Shaping a minibinder against a bacterial nucleoside triphosphate pyrophosphatase

This site on a bacterial nucleoside triphosphate pyrophosphatase mixes small nonpolar patches with long charged side chains, spread across helices, a strand and a loop. A binder has to cover the nonpolar surface while accommodating both kinds of charge. All structures and binding effects described here come from computation, and none is an experimental finding.

Target sequence: MKIILGSKSKGRKQILEEMGMDFEIMVSDIDEKAIRFDDAEKLVLALARAKAEALKPKIFQPAILITSDQVVVCNKKIIEKPENEKQAREFLQGYSNFPARTVTSVVVINLKTGKQAETVDTAEVYFTPFSEDEITDLINEGEIFHLAGGFTVDGQKWEKHIQKIQGTRDSVMGLPKTITEKLIKKVHGK

The starting binder, 63 residues long, meets the site with an N-terminal loop and two helices, and serves as the first baseline: NNRDFEGDEATRLSRLETLGEIIAIAIRRLAELARDGGDPDRFARTLELLVSTIRSYRELARQ

Computed backbone of the complex, before any changes:
Amino acid sequence: MKIILGSKSKGRKQILEEMGMDFEIMVSDIDEKAIRFDDAEKLVLALARAKAEALKPKIFQPAILITSDQVVVCNKKIIEKPENEKQAREFLQGYSNFPARTVTSVVVINLKTGKQAETVDTAEVYFTPFSEDEITDLINEGEIFHLAGGFTVDGQKWEKHIQKIQGTRDSVMGLPKTITEKLIKKVHGK
Amino acid sequence: NNRDFEGDEATRLSRLETLGEIIAIAIRRLAELARDGGDPDRFARTLELLVSTIRSYRELARQ
Repeated sequence: MKIILGSKSKGRKQILEEMGMDFEIMVSDIDEKAIRFDDAEKLVLALARAKAEALKPKIFQPAILITSDQVVVCNKKIIEKPENEKQAREFLQGYSNFPARTVTSVVVINLKTGKQAETVDTAEVYFTPFSEDEITDLINEGEIFHLAGGFTVDGQKWEKHIQKIQGTRDSVMGLPKTITEKLIKKVHGK
Repeated sequence: NNRDFEGDEATRLSRLETLGEIIAIAIRRLAELARDGGDPDRFARTLELLVSTIRSYRELARQ
């Protein structure tokens, strides 16, 4: 059965490739800012569900649809993608004092049967401090504006700052491998 | 212990609540786009979300 990843996230694409899966990408264009919840787990689950609902009417063959969303909680605040350079700098400076806790939802739907399975997974990243020059370089590269919390853990410039990860790298990257495999199995056979 | 995630009544009710909230948000957003002369493509996409979500709500509520 075809697998459809409902995300353009480089991190999620990379993780699904690492799992050895053959898949197609379809991107939902929902107004994510209209969906607001104070609870991070509820927020990411609602966003992943909404992405799936937006994609369902556009898929006309049997498929397993995977959608996901991620926010970061740092110093008790939900932070999402940085909206500007000032905010991106504030996020990266904040990681000198507080871990970045990723909160990731995964929704998996068998579109032939309608069976759906879901989970929320968390991880924490502890960074060593970034210099102002490093922050400026990351801002100028521009990729951080597409990343929850303005960071990733893949690539030398990020890896040299990782003190530790509580949880898994793949969860931080946006798609927990073992959980995703389990959810696919849950919807596939029934 | 061995229960499927989708089979849990608490999980089913949580999904129904979220689908209902998505429906309410989409309705409000459509009204805003119509009133303010918003992007017709965004209006159409929000309408597709609403219809799909209502269908999912109905199917889940029947279980």

The first design is Asp4→Tyr/Thr18→Ser. The binder's loop residue Asp4 has no lasting contact, while Thr18, in helix 1, lies against target Ala46 and hydrogen-bonds to Arg49. The design ranks higher and becomes the baseline. Tyr4 rests on target Ile179, Lys182 and Leu183, Ser18 keeps the threonine's contacts, and the backbone of binder Arg3 gains a hydrogen bond to target Thr119. Covering the nonpolar patch probably helps, though the two changes are not separated.

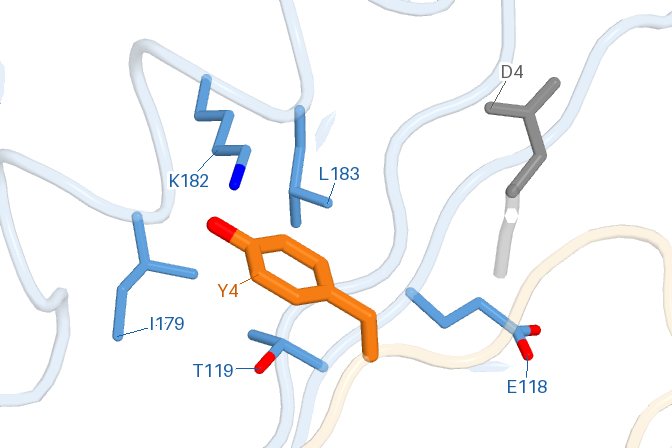
Asp4→Tyr near target Ile179, Lys182 and Leu183, with the old side chain gray, the new one orange and target residues blue. Here and below, any dashes link polar atoms that lie close in one sampled model; the text follows the consensus of the predictions, so the two can differ.

Arg45→Lys/Ser52→Val alters helix 2, where Arg45 forms a salt bridge with target Asp29 and Ser52 hydrogen-bonds to Glu53 beside Pro57. Computed binding goes down sharply. Lys45 keeps the bridge, but Val52 can only lean against Glu53. Contacts appear along helix 1 while others vanish from the binder's loop, so losing the hydroxyl may shift the whole binder.

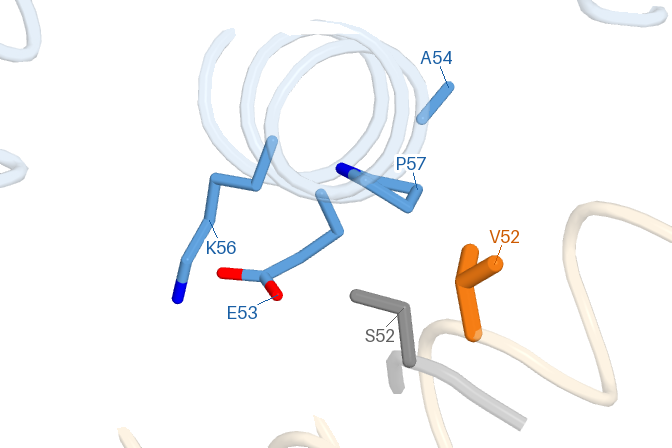
Ser52→Val beside target Glu53, Lys56 and Pro57.

In Glu21→Val/Ile25→Val, both changes fall in helix 1. Glu21 lies against target Phe37, and Ile25 against Ala34 and Ile35. The predicted effect is strongly positive, and the baseline takes both valines. Val21 still meets Phe37, now joined by binder Glu17, while Val25 retains only Ala34. A nonpolar side chain plausibly suits the aromatic ring better than a carboxylate, which is costly to strip of water, but either change could contribute.

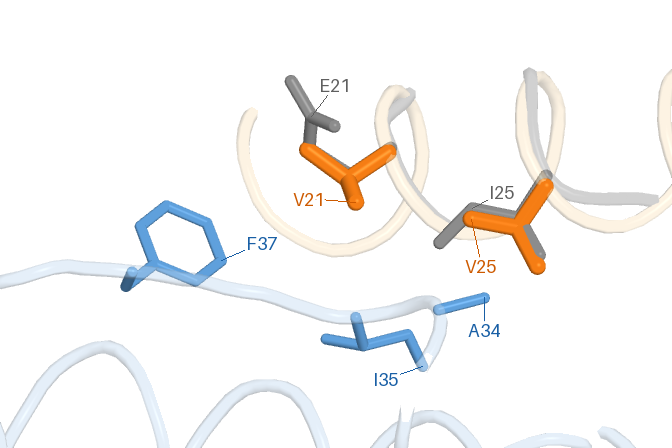
Glu21→Val and Ile25→Val with target Ala34, Ile35 and Phe37.

Arg15→Glu/Leu49→Tyr involves both helices. Arg15 bridges to target Glu118 and hydrogen-bonds to the Gln116 backbone, despite sitting near the like-charged Arg49. The binder's Leu49 touches target Glu53 and Ala54. This design ranks far lower. Tyr49 reaches further, to Ile30 and Ala50, but Glu15 puts a negative charge beside Glu118, and several contacts of the binder's loop disappear. Trading attraction for repulsion is a likely cause.

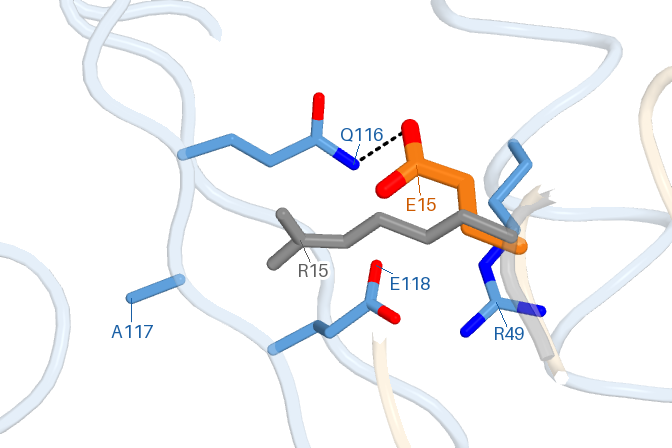
Arg15→Glu among target Arg49, Gln116 and Glu118.

Next is Phe5→His/Glu6→Thr, in the loop. Phe5 lies against target Leu45, Glu118, Thr119 and Val120 and pairs its backbone with Glu118, while Glu6 forms a salt bridge with Lys186. Computed binding goes down. Neither new residue holds a persistent contact, and binder Asn1 and Asn2 lose contacts too. The ring and the charge together appear to anchor the loop.

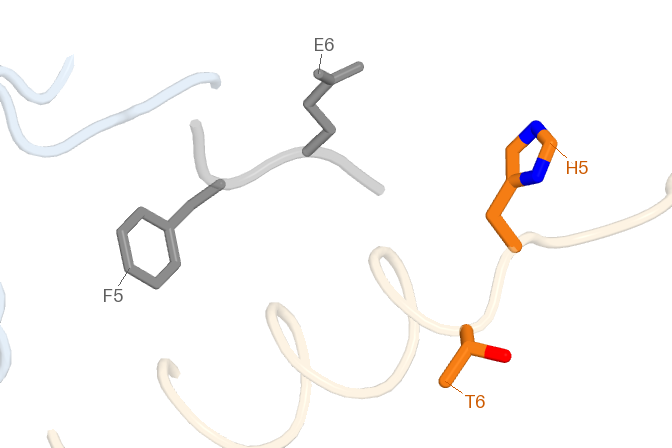
Phe5→His and Glu6→Thr, with no target residue near enough to be drawn.

Ser14→Met/Ile22→Val changes two helix 1 residues around target Arg49. Ser14 hydrogen-bonds to it, and Ile22 touches both it and Ala50. The predicted effect is strongly negative. The model cannot place this binder reliably, so there are no new contacts to interpret. Removing a hydroxyl and trimming a nonpolar contact could each matter.

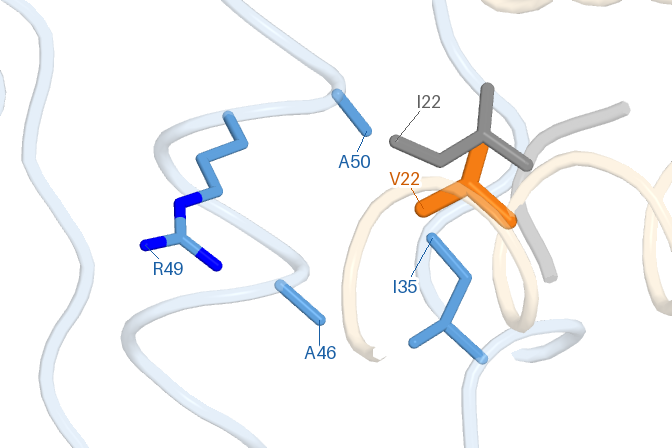
Ile22→Val near target Ala46, Arg49 and Ala50.

At the tip of the loop comes Asn1→Ser/Arg3→Lys. The old residues hydrogen-bond through their backbones, Asn1 to target Thr122 and Arg3 to Thr119 and Val120. The ranking is essentially unchanged, and the baseline stays. The backbone bonds persist, Ser1 adds a bond to Thr122, and Lys3 bridges to target Glu41. These positions may work mainly through the backbone.

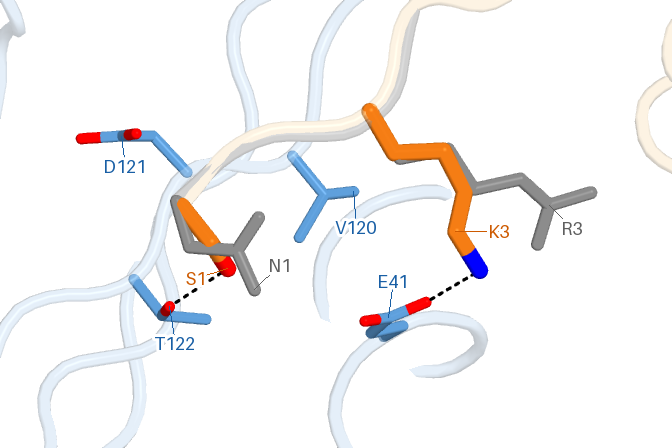
Asn1→Ser and Arg3→Lys beside target Glu41, Val120 and Thr122.

Leu19→Pro/Ser52→Pro replaces a residue in each helix. Leu19 rests against target Glu53, and Ser52 hydrogen-bonds to that residue's side chain and backbone. Computed binding falls steeply, with no dependable placement of the binder. Proline lacks the amide hydrogen that a helix needs, so these changes probably distort the helices as well as removing the serine hydroxyl.

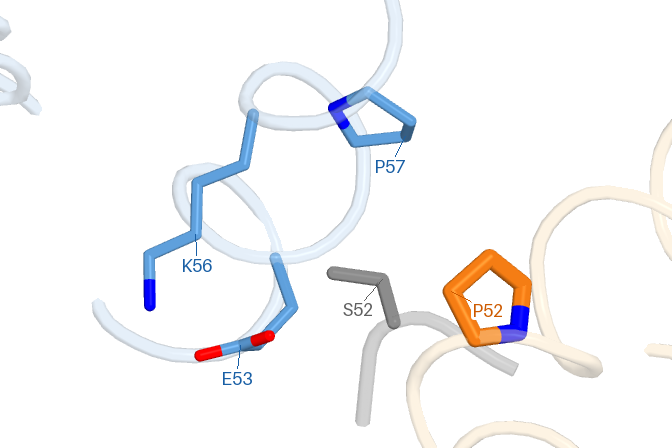
Ser52→Pro, superimposed on the baseline complex, near target Glu53, Lys56 and Pro57.

With Tyr4→Ile/Leu19→Phe, the outgoing Tyr4 touches target Thr119, Ile179, Lys182 and Leu183, and Leu19 touches Glu53. The design ranks higher, and both changes enter the baseline. Ile4 gives up Thr119 but reaches Lys186, Phe19 stays on Glu53, and binder Asn2 gains a hydrogen bond to target Asp121. Isoleucine may fit the nonpolar patch and lysine stems more snugly, or phenylalanine may cover more of Glu53.

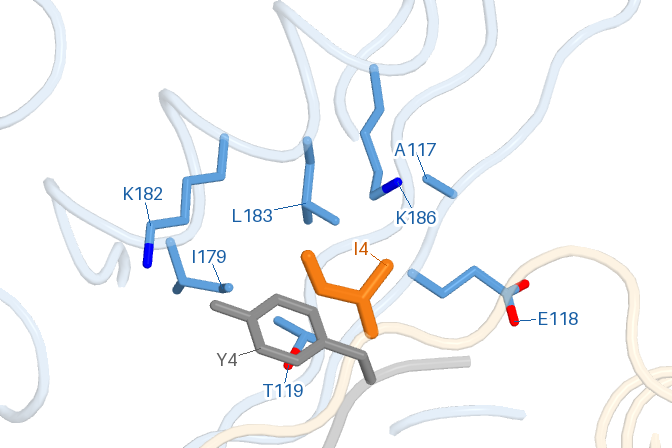
Tyr4→Ile with target Ile179, Lys182, Leu183 and Lys186.

Glu6→Arg/Ser18→Asp changes the charge at two positions. Glu6 pairs with target Lys186, while Ser18 sits against Ala46 and hydrogen-bonds to Arg49. The predicted effect is large and negative. Asp18 does form a salt bridge with Arg49, but Arg6 finds no stable partner, and binder Glu17 and Val21 leave target Phe37. The new bridge apparently cannot make up for the lost one and the loosened helix.

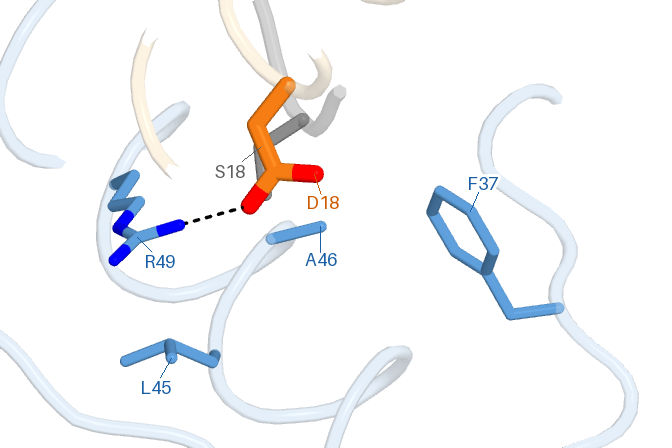
Ser18→Asp near target Phe37, Ala46 and Arg49.

In Arg3→Ser/Ser18→Trp, the old Arg3 bridges to target Glu41 and bonds through its backbone to Thr119, and Ser18 again faces Ala46 and Arg49. This design ranks much lower, and its position on the target is uncertain. Tryptophan is probably too bulky for the serine's space, although Arg3's charge is lost as well.

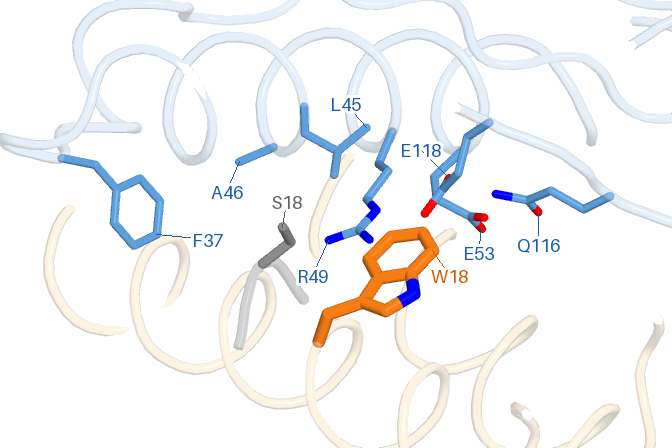
Ser18→Trp among target Leu45, Ala46 and Arg49.

Ile4→Tyr/Ser14→Asp replaces Ile4, which touches target Ile179, Lys182, Leu183 and Lys186, and Ser14, which hydrogen-bonds to Arg49. Computed binding drops a long way. Tyr4 keeps only Ile179 and Leu183, Asp14 bridges to Arg49, and binder Glu17 no longer rests against target Lys42. Since earlier baselines carry Tyr4, the aspartate is the stronger suspect, perhaps fitting less well than a small neutral hydroxyl.

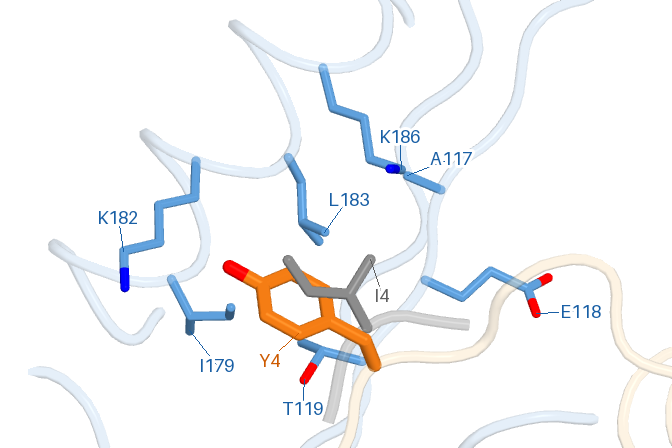
Ile4→Tyr beside target Ile179, Lys182, Leu183 and Lys186.

Arg15→Ser/Ser18→Arg moves an arginine along helix 1. Arg15 bridges to target Glu118, and Ser18 hydrogen-bonds to Arg49. The predicted effect is heavily negative, and no trustworthy binding geometry emerges. Ser15 cannot form the salt bridge, and Arg18 would likely crowd and repel the target's arginine.

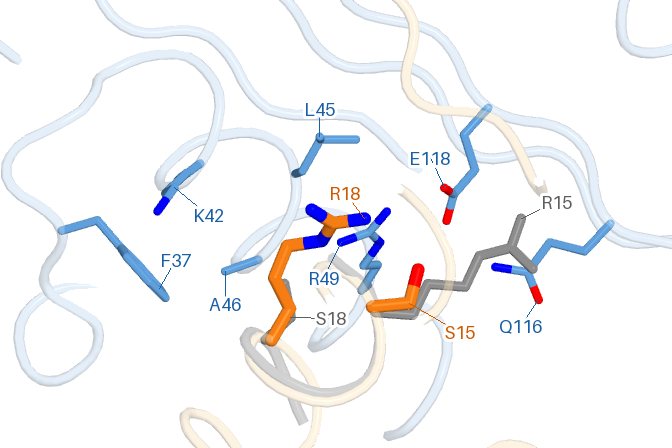
Arg15→Ser and Ser18→Arg, superimposed on the baseline complex, near target Ala46, Arg49 and Glu118.

For Arg3→Lys/Thr11→Ile, the contacts at stake are Arg3's with target Glu41 and Thr119, since Thr11, in helix 1, only grazes Arg49 and Glu118. The design ranks lower. Lys3 makes backbone bonds to Thr119 and Val120 but no bridge to Glu41, and Ile11 remains marginal. Lysine appears earlier in a design with no net effect, so the contacts leave the cause unclear.

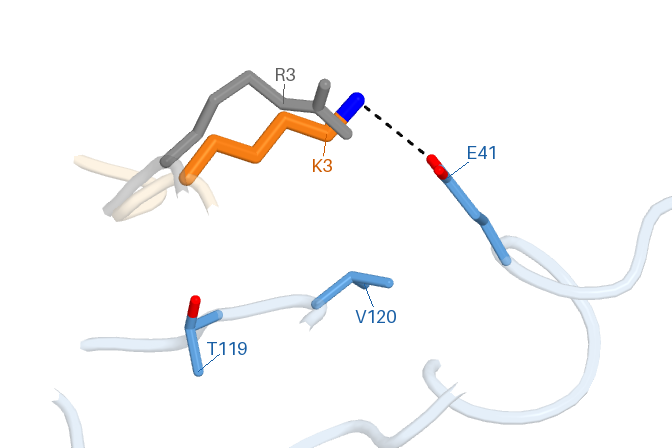
Arg3→Lys with target Glu41, Thr119 and Val120.

Asn1→Arg/Ser18→Leu replaces Asn1, now only brushing target Val120 through Thr122, and Ser18, with its contacts to Ala46 and Arg49. Computed binding goes down greatly, and the model settles on no reliable complex. Leucine adds bulk and cannot hydrogen-bond to Arg49, which makes it the likelier cause.

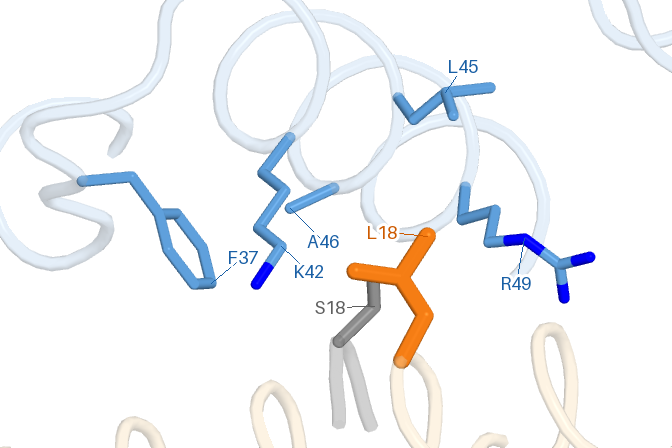
Ser18→Leu near target Leu45, Ala46 and Arg49.

The best design overall is the baseline set by Tyr4→Ile/Leu19→Phe. It ranks far higher than the start, has a confidently predicted interface, and carries Asp4→Ile/Thr18→Ser/Leu19→Phe/Glu21→Val/Ile25→Val.

Final sequence: NNRIFEGDEATRLSRLESFGVIIAVAIRRLAELARDGGDPDRFARTLELLVSTIRSYRELARQ

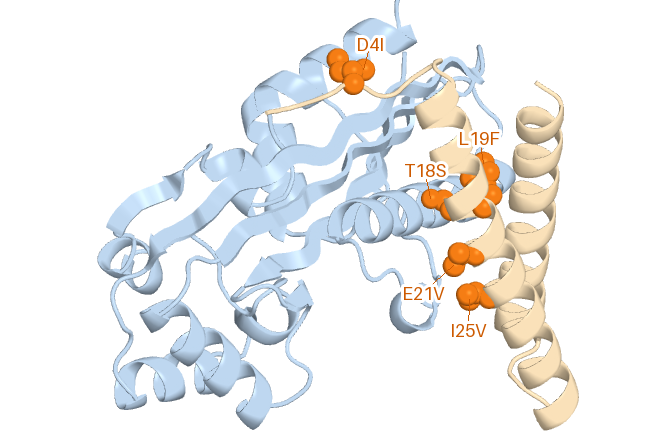
The final complex, with the target pale blue, the binder pale orange and side chains that differ from the start as orange spheres.

The predictions favor a binder whose loop runs along the target strand, with nonpolar Ile4 on target Ile179 and Leu183, aromatic Phe5 on Leu45 and Val120, and acidic Glu6 facing Lys186. On helix 1, they favor small hydroxyl side chains at 14 and 18 for target Arg49, a positive charge at 15 for Glu118, and nonpolar residues at 19, 21, 22 and 25 against Glu53, Phe37, Ala50 and Ala34. On helix 2, the preferred designs keep Ser52 bonded to target Glu53 and Arg45 paired with Asp29.

The predictions argue against bulk or charge at binder positions 14 and 18, even when a salt bridge results, against reversing the charge at 6 or 15, and against proline in the helices. Because every change comes paired with another, these preferences for single positions remain inferences.